User: The surface this antibody Fv covers is a mostly helical face of an Hpt domain-containing protein from Gammaproteobacteria.

Target: EAVFEEAGTPAEETVPAAPAPAPGRELDEEMVSIFLEEAVDILESAGQALAQWQAEPGALSSRSALQRDLHTLKGGARMAEIAEIGDLAHELEALYE

Starting design: VH: DVQLQESGPSLVKPSQTLSLTCSVTGDASGFFAWSWIRKFPGNRLEYMGYVRLLGKAKYNPSLKSRISITRDTSKNQYYLDLNSVTTEDTATYYCANLLYNYWGQGTLVTVSA VL: DIVLTQSPATLSVTPGNSVSLSCRASQSIGNKLHWYQQKSHESPRLLIKYASTLESGIPSRFRGRGRGTRFRLSINSVETEDFGMYFCQQREQRPYTFGGGTKLEIK

Predicted starting complex, target first:
């Protein structure tokens, strides 16, 4: 039996070529996906550290934990070649020194 | 010039724990998702699991609660523990990082009485 | 688990000839299919990632094609160093799985 595929793709329609990807921005899908899972964990940890630091501003251990989490996020983002997140984490790391 | 080297016993008795170490040399700081993979005598490859940046691990469900993958970042070492082994666990064990395409040379572990 | 079926199990070829190896997935995996070569007593060597992207340092005689459930690895003008095992691997769904392999041997 012939398989009727309802692709929805207009076969005779002329579609303009999609713009070429920006140079130097070819991201690996698996690397990005796995890093984003890592980032969720890191951000949850950082949020807990920030909340503890806000509740007790003299608790240097909470500040240190936040700084470590931001450093980890920066490193992972740069290894995954997601420069935007890496740069943001770097700026946040500097801010909370 | 990152290199991975597996080490540990080549012979383990049934019901014991198989323990292996992956030592990483070279500049791999910040690499994530370090994995263990094994190859059985019939050329069947099995992905066992990986460890995440904060130390959590994810495992192949086929290994259930028998497997533990941990790390010591100060030593650049990654560990595999497989509990309650049987002769069916005889395989060549590899540590790898699939995201960055690094593999160790592999170590044959035989489970035998 | 996603099952990858490789065929043929063994492929005999005279150097200089071209070959094609098949990998079939039990369900669609998009382009998340990777090809490895493994020679005796060596670790797997990545050849092709994402079905068709040649890994750096791999000779251009290797070519990957396919999407969905059917994939092929082609080797144009086989050389003597190409003999060994070839495995496909899917990374669409955890746990990642491998095909059973195709042995490429000299005829």
């Amino acid at each position: 039996e012939a398989v009727f595929e309802e692709a929805g793709t207009p076969a005779e329609e002329t579609v303009p070529a999609a713009p070429a990807p920006a140079p130097g921005r070819e991201l690996d899908e698996e690397m990005v996906s796995i890093f984003l899972e890592e980032a969720v964990d890191i951000l949850e940890s950082a949020g807990q550290a920030l909340a503890q630091w806000q509740a007790e501003p003299g608790a240097l251990s909470s500040r240190s934990a936040l700084q470590r989490d931001l450093h980890t996020l920066k490193g992972g983002a740069r290894m995954a070649e997601i420069a935007e997140i890496g740069d943001l984490a770097h700026e946040l790391e500097a801010l909370y020194e | 010039d990152v290199q991975l080297q597996e080490s540990g016993p080549s012979l383990v008795k049934p019901s014991q724990t198989l323990s292996l170490t992956c030592s990483v040399t070279g500049d791999a700081s910040g690499f994530f998702a370090w994995s263990w993979i094994r190859k059985f005598p019939g050329n069947r490859l099995e992905y066992m699991g990986y460890v995440r940046l904060l130390g959590k691990a994810k495992y192949n469900p086929s290994l259930k609660s028998r497997i533990s993958i941990t790390r010591d970042t100060s030593k650049n070492q990654y560990y595999l523990d497989l509990n309650s082994v049987t002769t069916e666990d005889t395989a060549t064990y590899y540590c790898a990082n699939l995201l960055y395409n690094y593999w160790g040379q592999g170590t044959l572990v035989t489970v035998s009485a | 688990d996603i099952v990858l079926t490789q065929s043929p199990a063994t492929l005999s070829v005279t150097p200089g000839n071209s070959v094609s190896l098949s990998c079939r997935a039990s369900q669609s995996i998009g382009n998340k299919l990777h090809w490895y070569q493994q020679k005796s007593h060596e670790s797997p060597r990545l050849l092709i990632k994402y079905a068709s992207t040649l890994e750096s340092g791999i000779p251009s005689r290797f070519r990957g094609r396919g999407r969905g459930t059917r994939f092929r690895l082609s080797i144009n003008s086989v050389e003597t160093e190409d003999f060994g095992m070839y495995f496909c691997q899917q990374r669409e769904q955890r746990p990642y799985t491998f095909g059973g392999g195709t042995k490429l041997e000299i005829k």

What is that surface like?

Advisor: It is acidic, with Asp28, Glu29, Glu30, Glu37, Glu38 and Asp41 beside hydrophobic Met31, Ile34, Phe35, Ile42 and Met79. All structures and binding effects here are computed, not measured. Antibody residues are marked HC (heavy chain) or LC (light chain) and numbered sequentially along each chain; unmarked residues are the target's.

User: Framework residue LC Lys49 has no steady target contact. Would LC Lys49Arg hurt how this binder sticks?

Advisor: No, the prediction shows no real effect. The arginine forms a salt bridge with Asp28, but exposed ion pairs often gain little over contact with water.

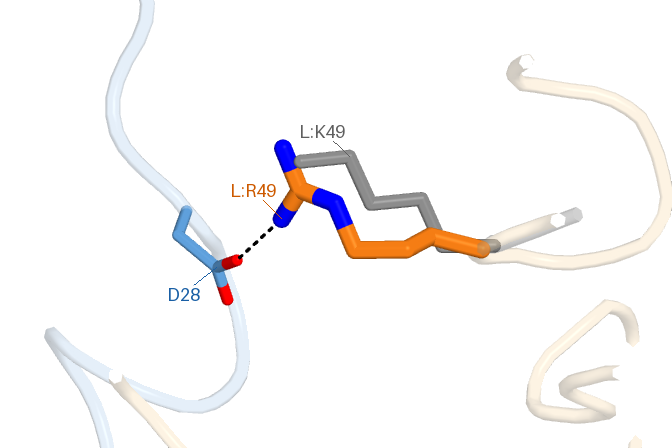
LC Lys49Arg beside Asp28, with the old side chain gray, the new one orange and target residues blue. Dashes in these pictures mark polar contacts in a single prediction; some don't hold up in repeat predictions, and the text doesn't count them.

User: HC Ser29, in CDR-H1, grazes Met79. Should I expect HC Ser29Leu to boost binding?

Advisor: No, expect no change. Leucine also only brushes Met79, so it probably buries little extra surface.

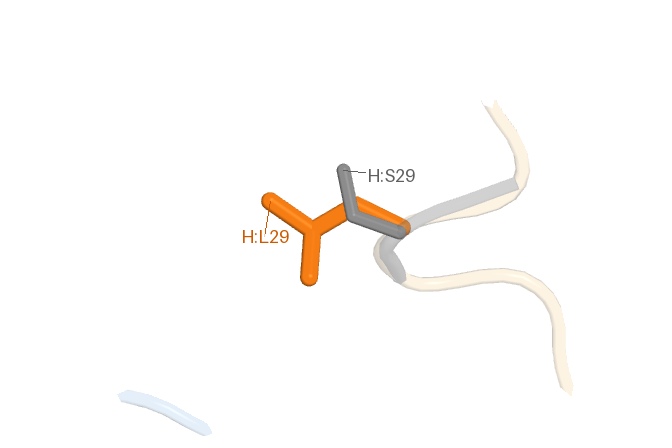
HC Ser29Leu, with the old binder laid onto the new pose and no target residue close enough to draw.

User: HC Leu99 rests on Glu30, Met31 and Ile34, and HC Tyr100 on Met31 and Met79. LC Lys32 pairs with Glu29, while LC Tyr50 hydrogen-bonds to Asp28 and the Glu30 backbone. Would I regret ordering HC Leu99Arg/Tyr100Arg with LC Lys32Phe/Tyr50Ala?

Advisor: Probably; predicted binding is far worse, with no reliable pose. Placing charges against hydrophobic residues while removing polar partners could explain it.

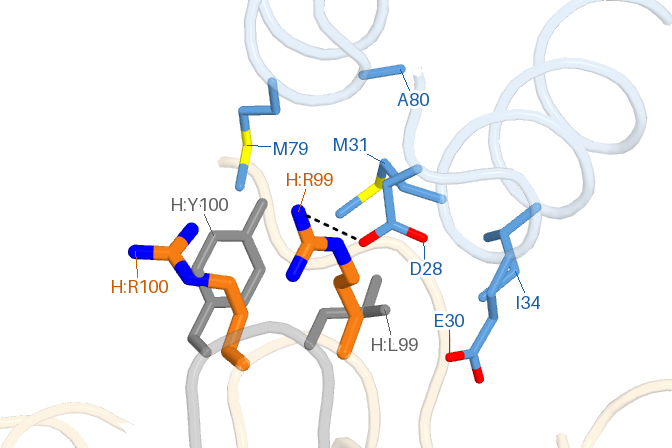
HC Leu99Arg/Tyr100Arg near Glu30, Met31, Ile34 and Met79.

User: HC Ser29 and HC Gly30 skim Met79, HC Tyr50 skims Glu37, and HC Arg52 in CDR-H2 forms salt bridges with Glu38 and Asp41. Predict the consequence of HC Ser29Met/Gly30Ile/Tyr50Asn/Arg52Tyr for target engagement.

Advisor: Probably weaker engagement. No dependable pose emerges. Tyrosine cannot replace arginine's charge, though any of these mutations could contribute.

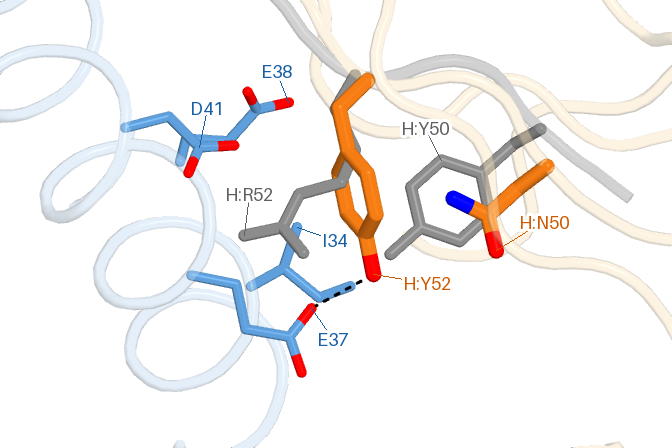
HC Tyr50Asn/Arg52Tyr near Glu37, Glu38 and Asp41.

User: HC Ala33 hardly reaches Ile34. Would the HC Ala33His variant bind less well than the parent sequence?

Advisor: No, it is predicted to bind better, and it becomes the parent sequence. Histidine packs against Ile34, plausibly filling a gap with a flat, polar ring suited to the acidic surroundings. LC Tyr96 loses its packing on Glu30.

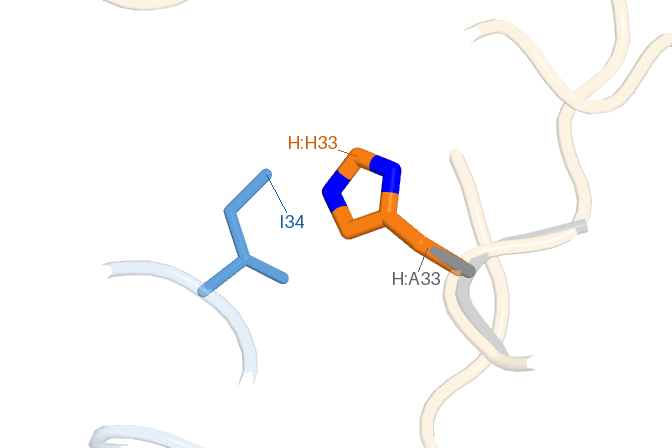
HC Ala33His beside Ile34, with the old binder laid onto the new pose.

User: HC Ser29 grazes Met79, HC His33 sits on Ile34, HC Leu54 covers Asp41 and Ile42, and LC Gly30 has no steady contact. Would swapping to HC Ser29Thr/His33Pro/Leu54Ser with LC Gly30Glu improve our hit?

Advisor: No, a large setback is predicted. The pose shifts, with threonine meeting His71 and proline still touching Ile34. Serine hydrogen-bonds to Asp41 but abandons Ile42, and that lost hydrophobic cover may be part of the cost.

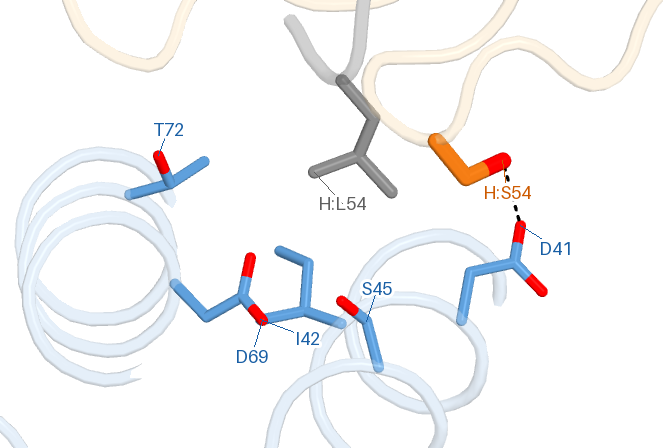
HC Leu54Ser near Asp41 and Ile42.

User: With HC His33 in place, HC Ser29 still only skims Met79. Would HC Ser29Leu hurt binding now?

Advisor: Yes, it's predicted to hurt. Leucine skims Met79 too, so the contacts don't explain the decline.

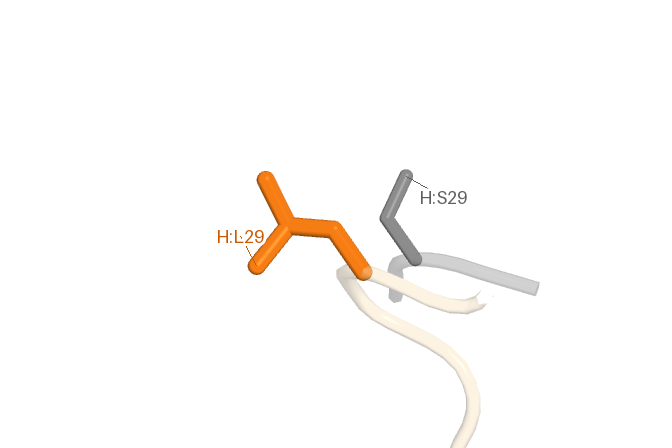
HC Ser29Leu, with no target residue close enough to draw.

User: HC Gly30 brushes Gly75, Gly76 and Met79. HC Leu53 contacts Glu38 and Thr72, HC Leu54 Asp41 and Ile42, and HC Tyr100 Met31 and Met79. Should I expect a boost from HC Gly30Asp/Leu53Ile/Leu54Tyr/Tyr100Leu?

Advisor: No, expect a decline. In a shifted pose the new tyrosine hydrogen-bonds to Asp69, but HC Ile53 lacks the old backbone bond to Glu38 and HC Leu100 makes no steady contact. HC Phe31 also leaves Met79, and HC Phe32 leaves Ile34 and Phe35. Those losses probably outweigh the new polar contacts.

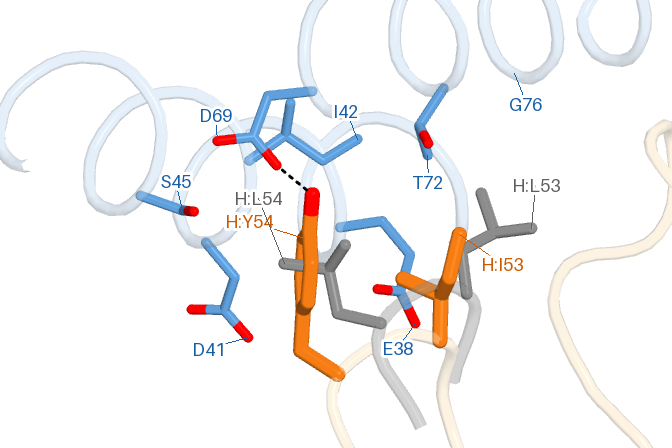
HC Leu53Ile/Leu54Tyr near Glu38, Asp41, Ile42, Asp69 and Thr72.

User: HC Leu99, in CDR-H3, lies against Glu30, Met31 and Ile34. Is HC Leu99Tyr something I'd regret ordering?

Advisor: Probably; modelled binding gets worse. Tyrosine keeps those contacts and hydrogen-bonds to Glu30, but LC Tyr50 loses its bond to that residue's backbone. In this setting, the larger ring may disturb its neighbors.

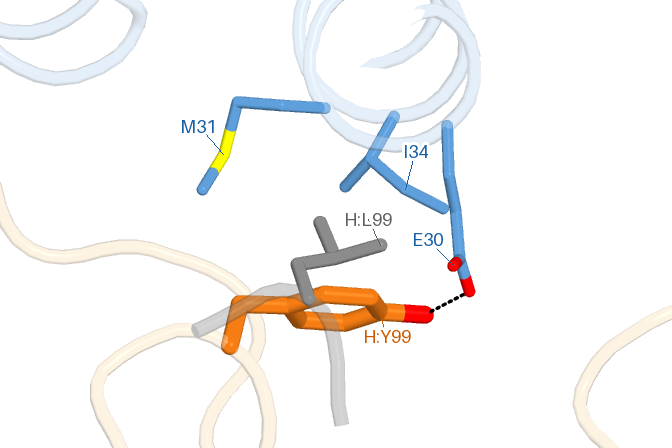
HC Leu99Tyr against Glu30, Met31 and Ile34.

User: LC Lys49 still lacks a steady partner. What does LC Lys49Arg do to engagement in this parent sequence?

Advisor: Probably nothing. The pose shifts and HC Phe32 picks up Glu38, but the arginine itself finds no lasting contact.

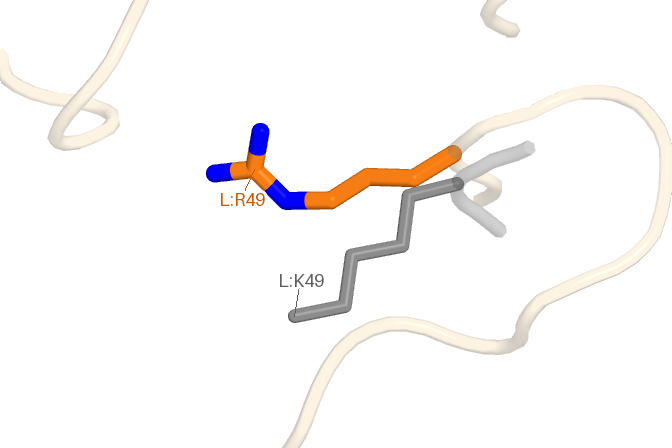
LC Lys49Arg, with no target residue close enough to draw.

User: HC Gly30 grazes Gly75, Gly76 and Met79; HC Phe32 nestles among Met31, Ile34, Phe35 and Ala80; HC Tyr100 touches Met31 and Met79. Would HC Gly30Phe/Phe32His/Tyr100Pro bind less well?

Advisor: Yes, far less well by prediction, and without a credible pose. Histidine may be too polar for that hydrophobic patch, and replacing glycine or adding proline could distort the loops.

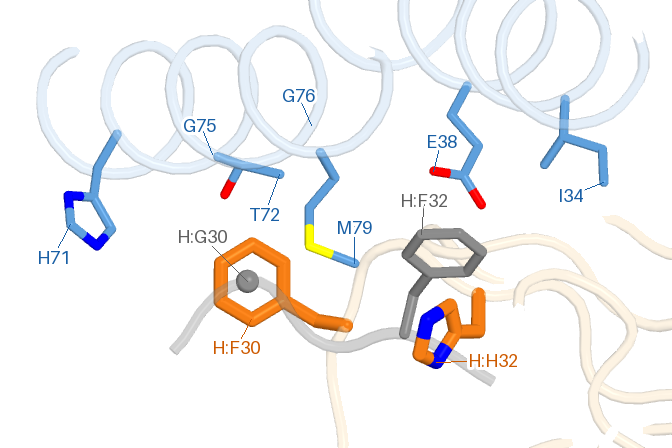
HC Gly30Phe/Phe32His near Ile34, Gly75, Gly76 and Met79.

User: HC His33 leans on Ile34. Would swapping the parent sequence for HC His33Ile improve our hit?

Advisor: No, the prediction is a large setback, with no trustworthy pose. Being hydrophobic is evidently not enough beside Ile34; branched isoleucine may fit poorly where a flat ring sits well.

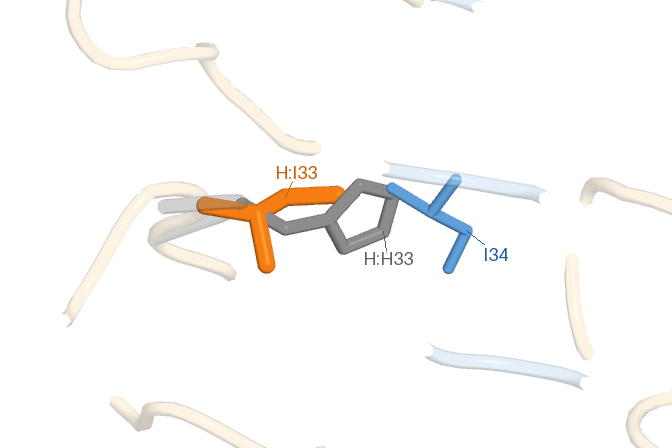
HC His33Ile beside Ile34, with the variant laid onto the earlier design's pose.

User: HC Ser29 brushes Met79, and HC Leu99 contacts Glu30, Met31 and Ile34. HC Arg52 pairs with Asp41, and LC Arg91 with Glu30. Would HC Ser29Arg/Arg52Tyr/Leu99Tyr with LC Arg91Lys hurt binding?

Advisor: Yes, it's predicted to hurt badly, and no pose is convincing. Altering both arginines may loosen the hold on the acidic residues, though this trial cannot apportion blame.

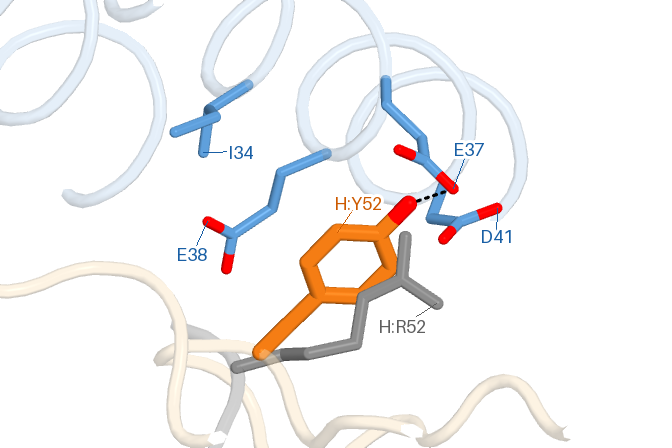
HC Arg52Tyr near Glu37, Glu38 and Asp41.

User: HC Phe31 rests on Met79, HC Leu54 on Asp41 and Ile42, and HC Leu99 on Glu30, Met31 and Ile34. Should I expect HC Phe31Ile/Leu54Phe/Leu99Tyr to boost binding?

Advisor: Yes, a boost is likely, and this becomes the parent sequence. Isoleucine keeps Met79, phenylalanine extends the packing to Ser45, and tyrosine covers Glu30 and Ile34. The pose shifts: HC Phe32 gains Glu38 and Thr72 as HC Leu53 stops packing on them. Since HC Leu99Tyr alone fares worse, the gain presumably depends on its companions.

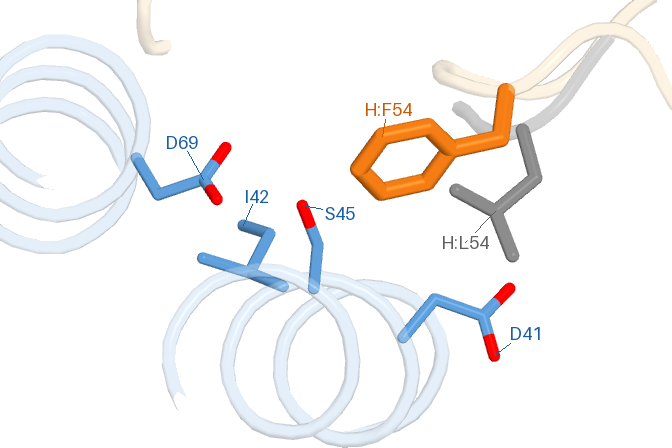
HC Leu54Phe near Asp41, Ile42 and Ser45, with the old binder laid onto the new pose.

User: HC Ser29 now hydrogen-bonds to His71. Would I regret ordering HC Ser29Leu here?

Advisor: Not really; predicted binding is about unchanged. Leucine trades that bond for packing on His71 and Gly75, apparently an even exchange, while HC Arg52 loses its salt bridge to Glu37.

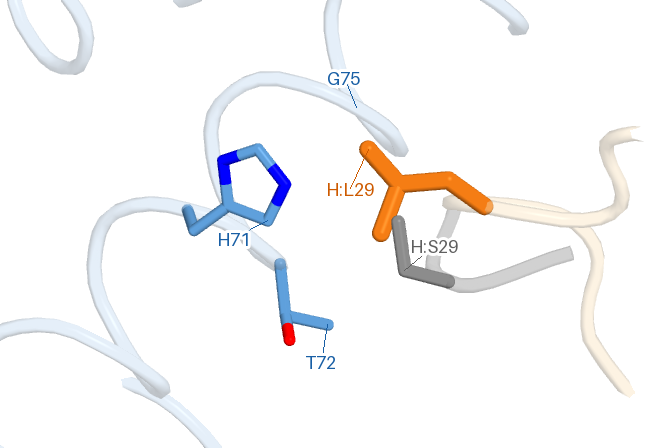
HC Ser29Leu near His71, Thr72 and Gly75.

User: HC Gly30 skims Thr72, Gly75, Gly76 and Met79. HC Arg52 bridges Glu37, Glu38 and Asp41, HC Phe54 covers Asp41, Ile42 and Ser45, and LC Tyr50 bonds to Asp28 and Glu30. Predict the consequence of HC Gly30Lys/Arg52Tyr/Phe54Tyr with LC Tyr50Glu.

Advisor: Probably much weaker engagement, with no reliable pose. Removing a positive charge and adding a negative one, both facing carboxylates, is a plausible cause.

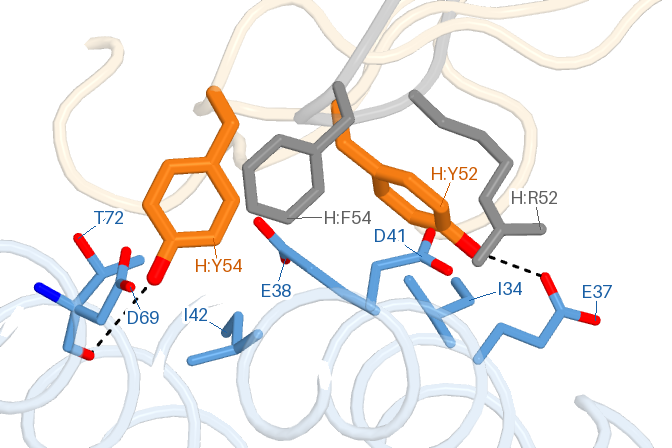
HC Arg52Tyr/Phe54Tyr near Glu37, Glu38, Asp41 and Ile42.

User: HC Ser29 bonds to His71, and HC Tyr100 contacts Met31, Ile34 and Met79. LC Lys49 grazes Asp28, and LC Arg94 now has no steady contact. Would HC Ser29Leu/Tyr100Ile with LC Lys49Arg/Arg94Phe bind less well?

Advisor: No, it is expected to bind better, and it becomes the parent sequence. Leucine packs on His71 and Gly75, and arginine pairs with Asp28. Isoleucine only brushes Met31 and Met79, and phenylalanine has no steady partner. Elsewhere HC Tyr99 gains Met31, HC Leu53 regains Thr72 and HC Lys56 pairs with Asp41, while HC His33 loses Glu38. The smaller HC Ile100 may let its neighbors settle, but no single mutation can take the credit.

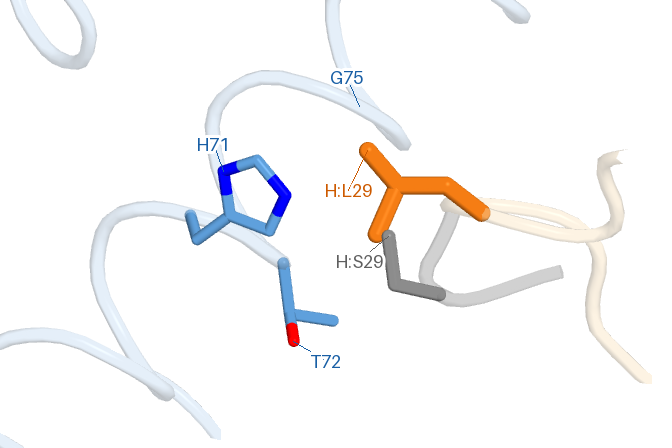
HC Ser29Leu beside His71, Thr72 and Gly75.

User: HC Gly30 still skims Thr72, Gly75, Gly76 and Met79, and HC Tyr99 covers Glu30, Met31 and Ile34. LC His34 hydrogen-bonds to Glu30, and LC Tyr50 to Asp28 and the Glu30 backbone. Would HC Gly30Phe/Tyr99Met with LC His34Asn/Tyr50Phe improve our hit?

Advisor: No, a large setback is predicted. The pose shifts, and HC Phe30 takes over His71 and Gly75 from HC Leu29. Methionine packs on Met31, Ile34 and Met79, and LC Phe50 on Glu26, Leu27 and Glu30. Both light-chain mutations lose their hydrogen bonds, and HC Arg52 loses its Glu38 salt bridge, which the new packing probably cannot repay.

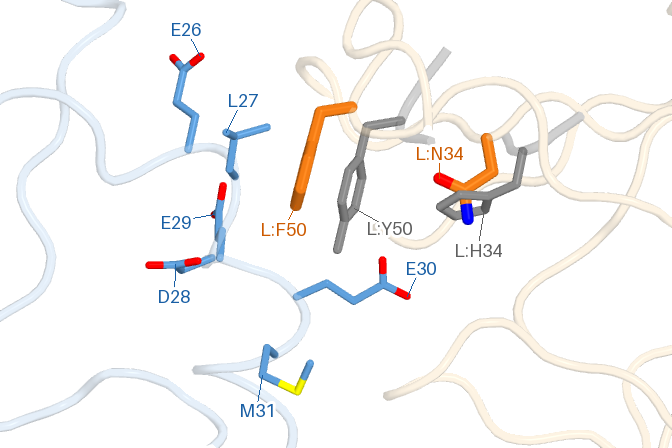
LC His34Asn/Tyr50Phe near Glu26, Leu27, Asp28 and Glu30.

User: Which design comes out best overall?

Advisor: The one carrying HC Ser29Leu/Phe31Ile/Ala33His/Leu54Phe/Leu99Tyr/Tyr100Ile and LC Lys49Arg/Arg94Phe. It is predicted to bind far better than the start, with moderate confidence in its interface.

Final design: VH: DVQLQESGPSLVKPSQTLSLTCSVTGDALGIFHWSWIRKFPGNRLEYMGYVRLFGKAKYNPSLKSRISITRDTSKNQYYLDLNSVTTEDTATYYCANLYINYWGQGTLVTVSA VL: DIVLTQSPATLSVTPGNSVSLSCRASQSIGNKLHWYQQKSHESPRLLIRYASTLESGIPSRFRGRGRGTRFRLSINSVETEDFGMYFCQQREQFPYTFGGGTKLEIK

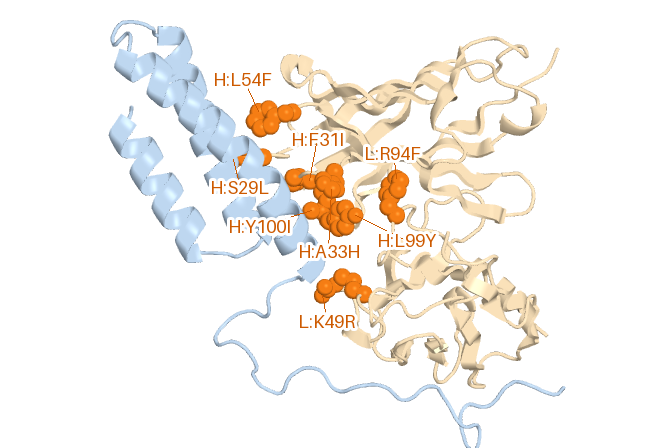
The final complex, with the target pale blue, the binder pale orange and side chains that differ from the start as orange spheres.

User: What does this target want from a binder?

Advisor: The predictions favor positive charges and hydrogen-bond donors at both acidic clusters. HC Arg52 and HC Lys56 serve the Glu37, Glu38 and Asp41 cluster, while LC Lys32, LC His34, LC Arg49, LC Tyr50 and LC Arg91 serve Asp28, Glu29 and Glu30.

Alongside these, they favor well-fitted packing: HC Phe32 on Ile34 and Phe35, HC Ile31 on Met79, HC Tyr99 on Met31 and Ile34, and HC Leu53 and HC Phe54 on Ile42. Histidine at HC position 33 is the only mutation predicted to help alone. HC Leu29, HC Tyr99 and LC Arg49 appear in improved designs only in combination.

The predictions argue against isoleucine at HC position 33. They also discourage replacing HC Gly30, HC Arg52 or LC Tyr50: every variant that does so fares worse, although each carries other mutations too.